Design review of a minibinder against an S1 motif domain-containing protein

The target is an S1 motif domain-containing protein from a Bacteroidota bacterium, possibly a single domain of it.

Target sequence: MKNTANETYTGRVIFYNKNKGFGGISHAELGDVFLHQSKMGDIYKVAHKNDLVSFEAIPSTRKHGVFEAINVKFIENENLNIIINAFAQKENMKGKVLTMNAGGLLLDVLGIEVFLPKSEVDVYEFNSYSIFLGKELEFKIIGIDERSIIASRKVVLEEEENAIKKSHQESVGINKVVS

Starting binder sequence: MDFKNLSKEEVIQLLRQIVQLRFYRRGGDSEELRRRFRELRRRLREAGNSEKEEILRRFFKAMFGFDIDEDEEQ

Here is the predicted structure of the unmutated complex.
């Protein structure tokens, strides 16, 4: 049996179920490597799709014939960098509403889960937010905590409303009936 | 590194590295990460680069929920 002890590998996270605490890492030689939160290092507790990670491999106790990653360390995520850059540049982003919970909508943004609180969906409250499921929304990033990225659609809508008011004021000021 | 002439893109790159450490770490008062912010702020202030210091302030608030100037009082 191949001894993988003392070897460090680099692979890319292909999925991670945050609620169940497991996922997979793709590696060219090892194949799909099982990733479980209980075997990750003390500092790297939450993975995201497209994370580039370093890890050590041991035979999995959960699935015969598969390696499991241990001592997993985050290296980078190019899609997270895009999201952070959009925040830095104050740019709008778009994402599809995958599901919802009691607090708001869960968006897919470049394979990264982004949370849109109910209070940030619109200037108005809704009786039901299920009308947004499956739709693509436009928003800005307003927060990044240890487990989630927080979005606001409300700020985008307010910007659009203000731009319309300014355009109307300029149009009225330019339009002349006679002269 | 030349903090006086640090570009917007370069400061964003430095801040992004700190944000990623916060985003991926669990359960922690990030005193080390806040110290990294304060050190970067100090260097930007010494260089007189107020535009880039403002970018840093936005990042800090997005991560921790309060203005970096309040952190020094804690």
């Amino acid at each position: 049996m191949k001894n993988t002890a003392n070897e460090t590998y680099t692979g890319r996270v292909i999925f991670y179920n945050k609620n169940k605490g497991f996922g997979g890492i793709s590696h060219a030689e090892l194949g799909d490597v099982f990733l479980h939160q209980s075997k990750m290092g003390d500092i790297y507790k939450v993975a995201h799709k497209n994370d580039l990670v370093s890890f050590e491999a041991i035979p999995s106790t959960r699935k015969h014939g598969v390696f499991e990653a241990i001592n997993v360390k985050f290296i980078e995520n190019e899609n997270l960098n895009i999201i952070i850059n959009a925040f830095a540049q104050k740019e709008n982003m778009k994402g599809k509403v995958l599901t919802m919970n009691a607090g708001g909508l869960l968006l897919d943004v470049l394979g990264i889960e982004v949370f849109l609180p109910k209070s940030e969906v619109d200037v108005y409250e809704f009786n039901s937010y299920s009308i947004f499921l499956g739709k693509e929304l436009e928003f800005k990033i307003i927060g990044i905590d240890e487990r989630s990225i927080i979005a606001s659609r409300k700020v985008v809508l307010e910007e659009e409303e203000n731009a319309i008011k300014k355009s109307h004021q300029e149009s009225v000021g330019i339009n002349k009936v006679v002269s | 590194m030349d903090f006086k002439n640090l570009s917007k893109e370069e400061v964003i790159q430095l801040l992004r590295q700190i944000v990623q450490l916060r985003f991926y770490r669990r359960g922690g008062d990030s005193e080390e990460l806040r110290r990294r912010f304060r050190e970067l702020r100090r260097r930007l202030r010494e260089a007189g680069n107020s535009e880039k210091e403002e970018i840093l302030r936005r990042f800090f608030k997005a991560m921790f929920g309060f203005d970096i100037d309040e952190d020094e009082e804690q």

All structures were computed, and every statement about binding is a prediction from a modeled interface, not a measurement.

The first step put threonine in place of Ile12 and leucine in place of Met63. The variant's predicted engagement with the target faded sharply. In the starting design, which remained the reference, Ile12 in the first helix rested on target Ala88, while Met63 in the third helix only grazed target Ile144. The variant could not be placed reliably, and neither edit could be blamed separately.

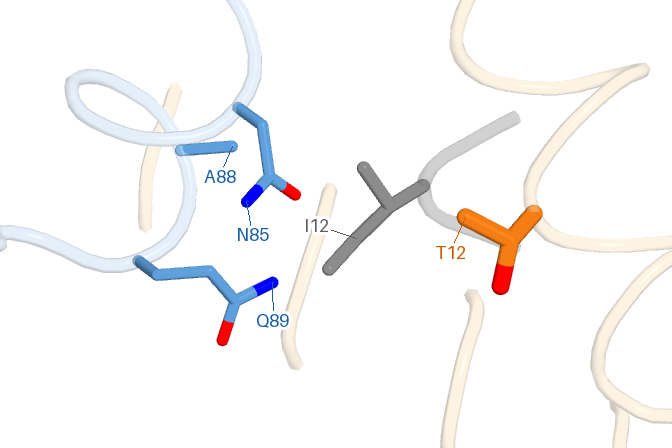
Threonine in place of Ile12 near target Asn85, Ala88 and Gln89, with the old side chain gray, the new one orange and target residues blue. These views use one predicted model apiece and draw its polar contacts as dashes; the text follows the consensus of the predictions, so the two can differ.

The next step put isoleucine in place of Arg16 and valine in place of Phe59. Relative to the reference, the pair seemed to favor complex formation. Arg16 had hydrogen-bonded to target Asn81 and Asn85; isoleucine gave up those bonds but packed against both residues and Ile84. Val59 kept target Phe87 and Ala88 while releasing Ile84, and binder Arg22 gained contact with target Ile144 and Asp145. Compact, branched side chains may have seated better against this target helix. Both edits entered the reference.

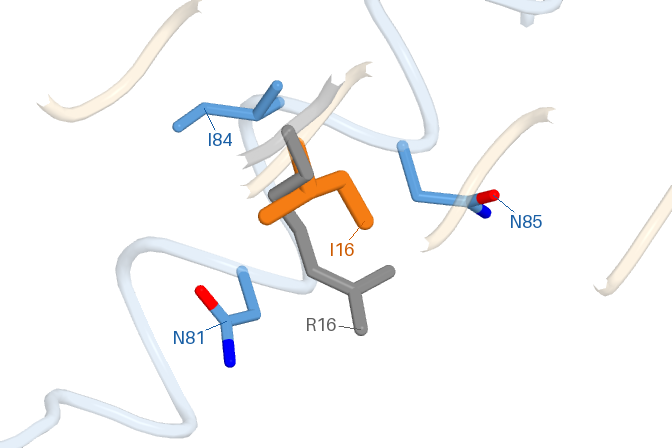
Isoleucine in place of Arg16, beside target Asn81, Ile84 and Asn85.

Carrying arginine in place of Ile16 and methionine in place of Val59, the binder was predicted to bind far worse than the reference. The restored arginine did not recover its hydrogen bonds and lost target Asn85, while Met59 held Phe87 but not Ala88. Binder Arg22 also left target Ile144 and Asp145, suggesting that the longer side chains together had shifted the fit. Neither was kept.

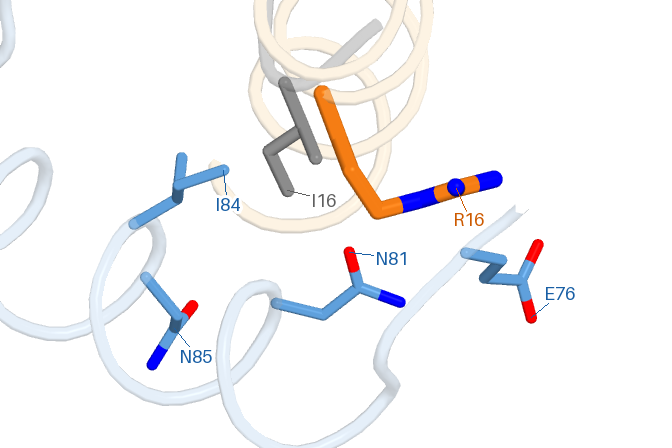
Arginine in place of Ile16, with target Glu76, Asn81, Ile84 and Asn85.

With phenylalanine in place of Arg22, predicted engagement fell steeply, and the reference stood. This first-helix arginine had hydrogen-bonded to the backbone of target Ile144 and lain along Ile144, Asp145 and Glu146. Phenylalanine retained only Glu146. Its ring can neither donate that bond nor complement acidic neighbors, which probably explained the loss.

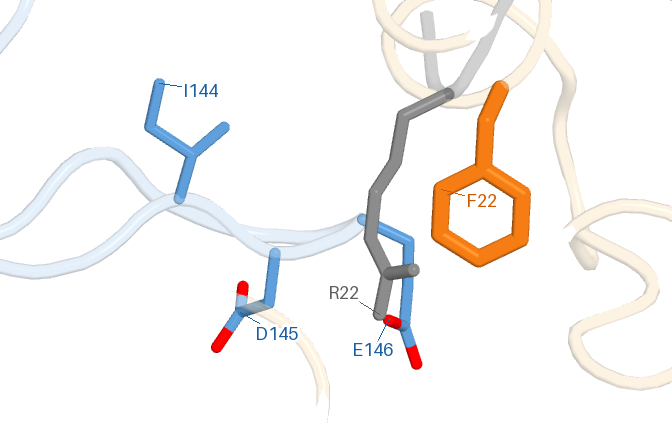
Phenylalanine in place of Arg22, near target Ile144, Asp145 and Glu146.

Aspartate in place of Phe23 seemed to disfavor complex formation strongly and was dropped. The phenylalanine, late in the first helix, had packed among target residues including His48, Leu80, Ile144 and Ile149. No dependable complex emerged with aspartate, plausibly because a charge is costly to bury in such hydrophobic surroundings.

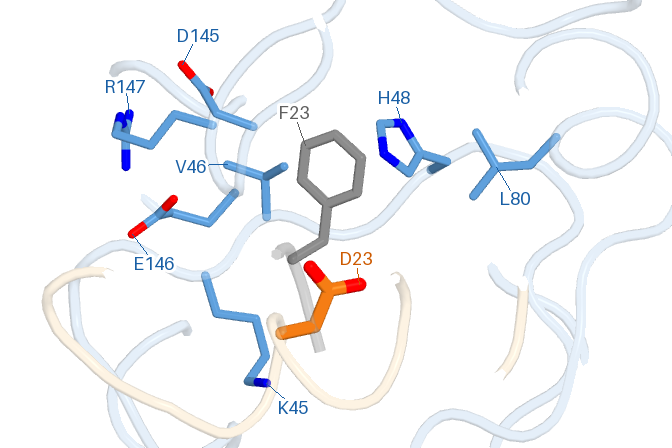
Aspartate in place of Phe23, with target Lys45, Val46, His48, Leu80 and Asp145 through Arg147.

Given asparagine in place of Ile12 and tyrosine in place of Ala62, the binder was expected to bind much worse than the reference. Ile12 had touched target Asn85 and Gln89, and Ala62, in the third helix, had met Phe87. The variant's position on the target was uncertain. Added polarity at 12 or an aromatic ring at 62 could have been responsible, and both were discarded.

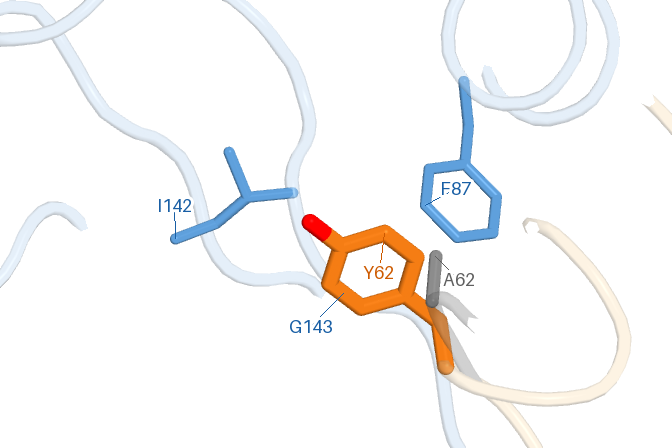
Tyrosine in place of Ala62, near target Phe87, Ile142 and Gly143.

The following step put isoleucine in place of Phe23 and threonine in place of Arg25. Engagement with the target likely intensified. Ile23 gave up phenylalanine's contacts with target Glu146 through Ser148, but kept Leu80, Ile144 and Ile149 and added Ile84, an aliphatic cluster that would suit it. Thr25 still packed on target Ile43, though without the earlier backbone hydrogen bond. Nearby, binder Arg22 formed a salt bridge with target Glu146. The edits shared the credit and joined the reference together.

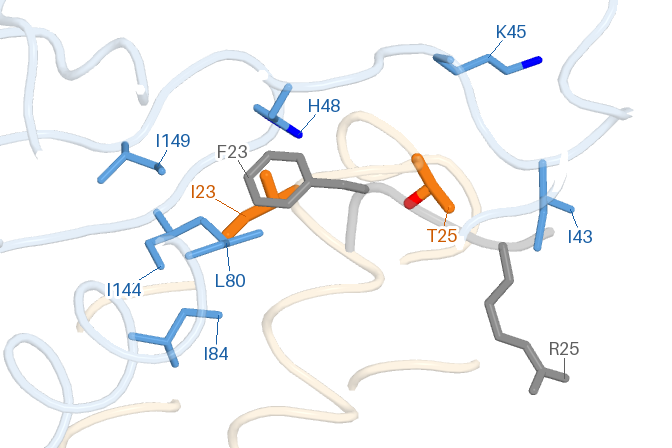
Isoleucine in place of Phe23 and threonine in place of Arg25, with target Ile43, His48, Leu80, Ile84, Ile144 and Ile149.

Relative to that reference, arginine in place of Gln20 appeared to favor complex formation. The glutamine, in the first helix, had only brushed target Asn81 and Ile84. Arginine also made only light contact, but reached Ile75, Glu76 and Asn77 as well, and binder Ile16 regained target Asn85. Attraction to Glu76 may have helped, although no salt bridge appeared. Arg20 was carried forward.

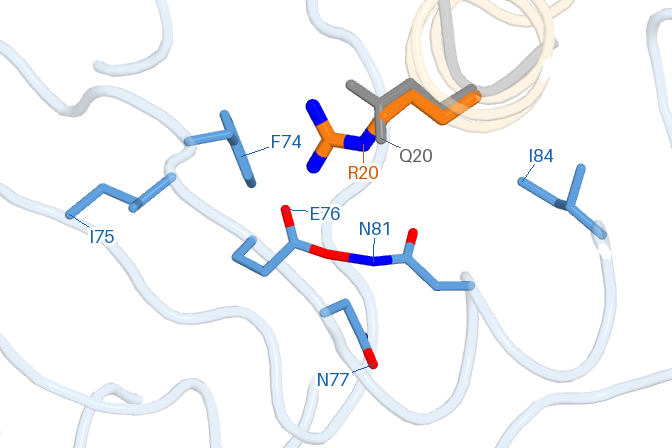
Arginine in place of Gln20, beside target Phe74 through Asn77, Asn81 and Ile84.

Carrying glycine in place of Ala62 and glutamate in place of Asp69, the binder was predicted to bind worse, so the reference was retained. Glycine lost alanine's packing on target Phe87 and merely skimmed Lys90. Position 69, in the binder's tail, made no lasting contact with either side chain. The missing methyl group may have mattered, but its effect was not isolated.

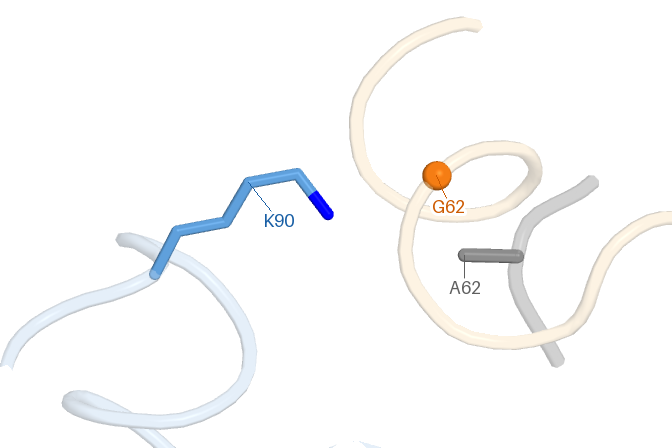
Glycine in place of Ala62 near target Lys90, with the old binder laid onto the new pose.

With threonine in place of Ile23, predicted engagement dropped sharply, and the edit was set aside. Isoleucine had packed against target His48, Leu80, Ile84, Ile144 and Ile149, whereas the variant had no reliable placement. Threonine is similarly branched but smaller and polar. Together with the aspartate result, this suggested that the site needed a substantial nonpolar side chain.

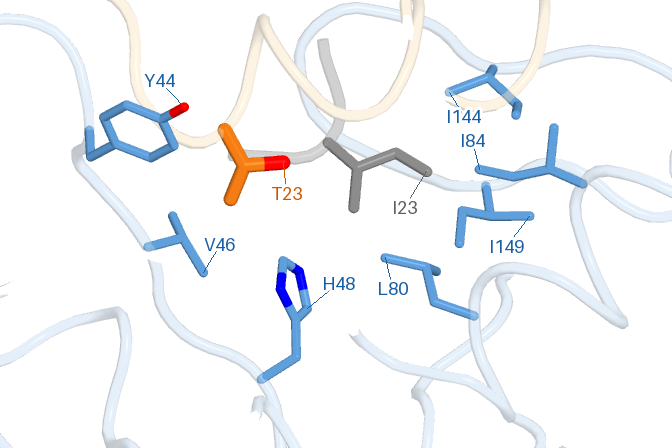
Threonine in place of Ile23, laid onto the earlier design's pose among target His48, Leu80, Ile84, Ile144 and Ile149.

Glutamine in place of Ala62 seemed to leave complex formation essentially unaffected. It packed on target Phe87 as alanine had, so the position apparently had room for a longer, polar side chain without profiting from it. The reference kept alanine.

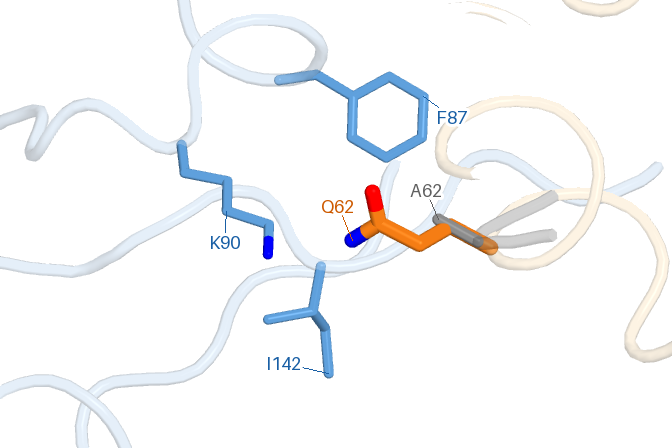
Glutamine in place of Ala62, near target Phe87, Lys90 and Ile142.

Bearing valine in place of Ile12 and glycine in place of Ala62, the binder was expected to bind about as well as the reference, which stayed unchanged. Valine preserved the packing on target Ala88 and Gln89 and added Asn85. Glycine lost Phe87 but formed a backbone hydrogen bond with target Ile144. Glycine at 62 was therefore not always costly, although valine might have offset a loss.

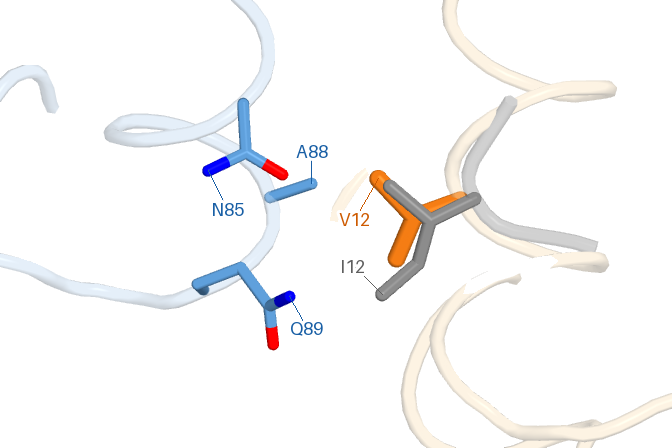
Valine in place of Ile12, beside target Asn85, Ala88 and Gln89.

Another step combined valine in place of Ile12 with phenylalanine in place of Arg22. Engagement likely faded a great deal, and neither edit was adopted. Val12 now made only glancing contact with target Asn85 and Gln89. Phe22 packed on target Ile144 but lacked the backbone hydrogen bond and the contacts with Asp145 and Glu146. Having been damaging alone, it was the likelier cause.

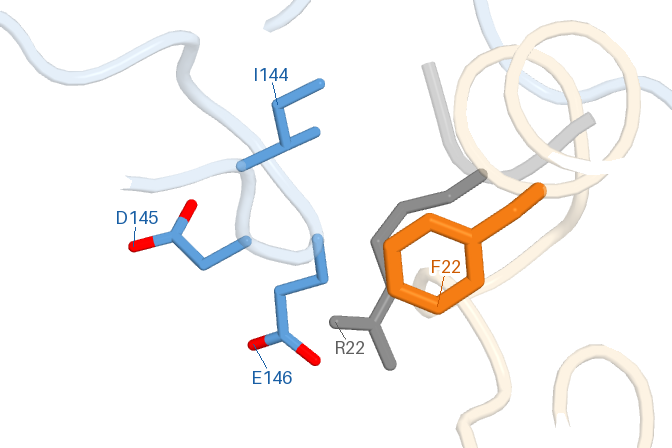
Phenylalanine in place of Arg22, with target Ile144, Asp145 and Glu146.

Relative to the reference, phenylalanine in place of Arg22 with methionine in place of Ile55 seemed to disfavor complex formation heavily. Position 55, in the third helix, had no persistent target contact before or after. Phe22 scarcely reached target Ile144, and neighboring binder Ile23 lost target His48 and Ile149. Arg22 may thus have helped hold this end of the helix in place. Both edits were dropped.

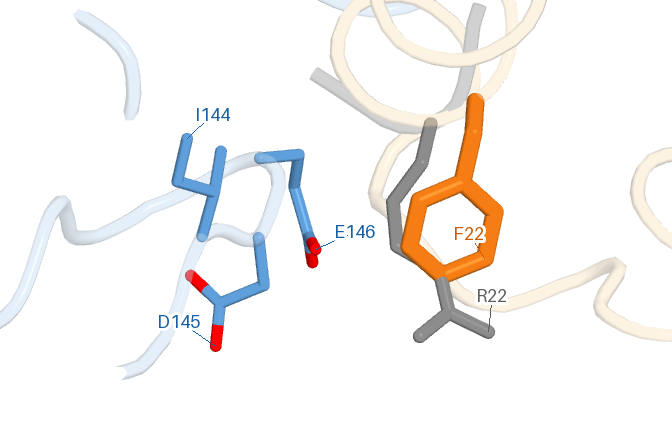
Phenylalanine in place of Arg22, shown against target Ile144 through Glu146.

Carrying arginine in place of Ile16 and glutamine in place of Arg20, the binder was predicted to bind far worse, leaving the reference as it was. These reversions removed isoleucine's packing on target Asn81, Ile84 and Asn85 and arginine's reach toward Glu76, and no credible complex was found. The direction agreed with earlier steps, though the contacts did not explain why residues tolerated at the start now fared so poorly.

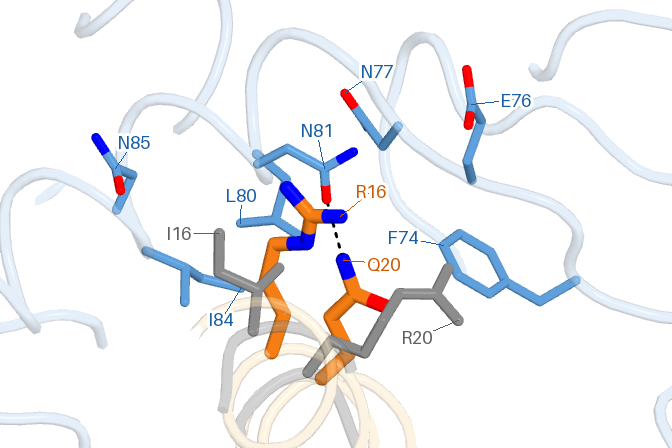
Arginine in place of Ile16 and glutamine in place of Arg20, near target Phe74, Glu76, Asn81, Ile84 and Asn85.

With arginine in place of Tyr24, predicted engagement weakened greatly, and tyrosine stayed. At the end of the first helix, it had packed on target Tyr44, His48, Asp51, Phe74 and Leu80, hydrogen-bonded to Asp51, and made backbone hydrogen bonds with Lys45 and Val46. Arginine kept only Tyr44. A positive charge apparently could not replace a ring that both filled the site and offered Asp51 a hydroxyl.

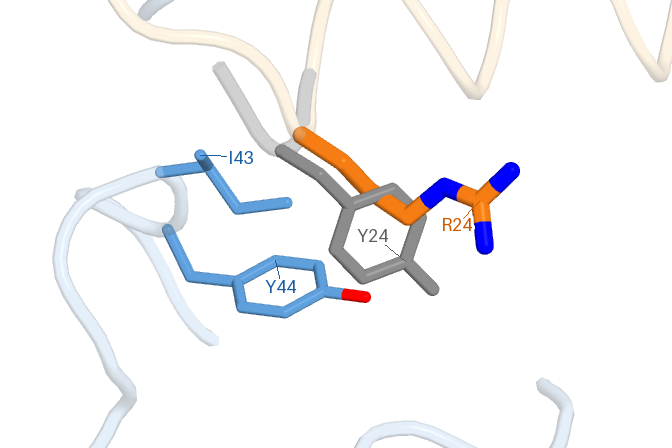
Arginine in place of Tyr24 near target Ile43 and Tyr44, with the old binder laid onto the new pose.

Lysine in place of Val19 appeared to disfavor complex formation markedly and was not kept. Valine, in the first helix, had rested on target Ile84, and the variant could not be positioned with confidence. A long, charged side chain was presumably a poor match for this hydrophobic contact.

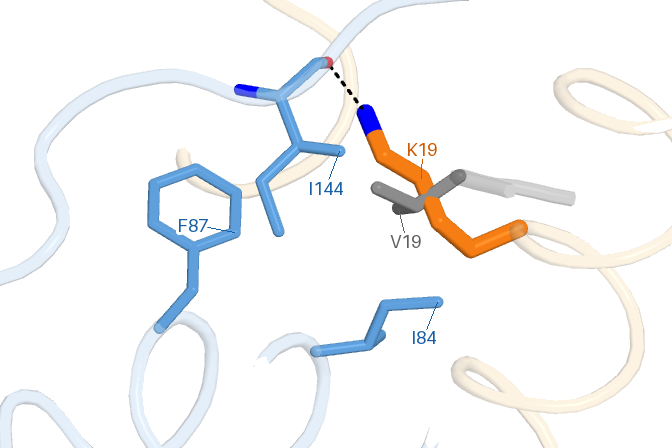
Lysine in place of Val19, near target Ile84, Phe87 and Ile144.

Given glutamate in place of Tyr24 and leucine in place of Ala62, the binder was expected to bind much worse than the reference, and both edits were discarded. No trustworthy complex emerged. Glutamate removed the aromatic packing and could have repelled target Asp51, making it the stronger suspect, but leucine's effect beside target Phe87 was not tested alone.

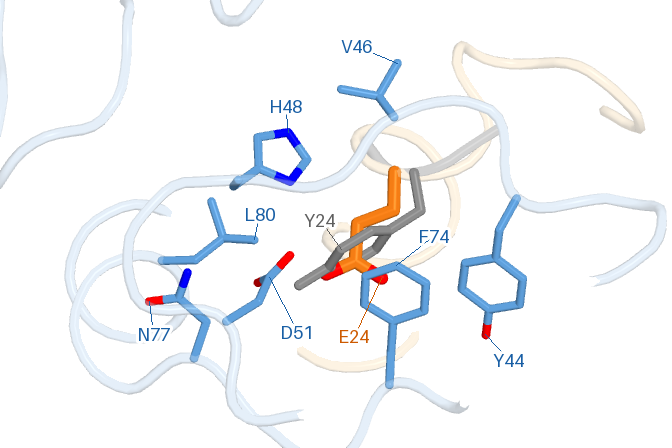
Glutamate in place of Tyr24, laid onto the earlier design's pose among target Tyr44, His48, Asp51, Phe74 and Leu80.

The best design overall was the reference that carried Ile16, Arg20, Ile23, Thr25 and Val59 as its edits. It was predicted to bind far better than the start, with a confidently modeled interface.

Final binder sequence: MDFKNLSKEEVIQLLIQIVRLRIYTRGGDSEELRRRFRELRRRLREAGNSEKEEILRRVFKAMFGFDIDEDEEQ

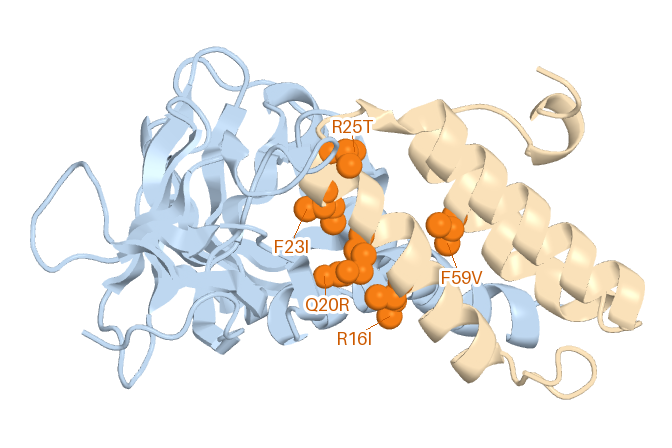
The whole final complex, with the target pale blue, the binder pale orange and the side chains that differ from the start as orange spheres.

For this target, the predictions favored an interface carried mainly by the binder's first helix. They called for a sizable hydrophobic residue at 23, among target Leu80, Ile84, Ile144 and Ile149; tyrosine at 24, between target Tyr44, His48, Phe74 and Asp51; and valine at 19, against target Ile84. Arginine was preferred at 22, by the target's Ile144 backbone and the acidic residues after it, and at 20, near target Glu76. Branched nonpolar side chains at binder positions 12, 16 and 59 appeared to suit the target helix from Asn81 to Gln89, though all were tested in pairs, as was Thr25. Binder position 62 accepted alanine or glutamine. The predictions argued against lysine at 19, phenylalanine at 22, small polar or acidic residues at 23 and charged residues at 24, and less conclusively against polar residues at 12 and a return to arginine at 16.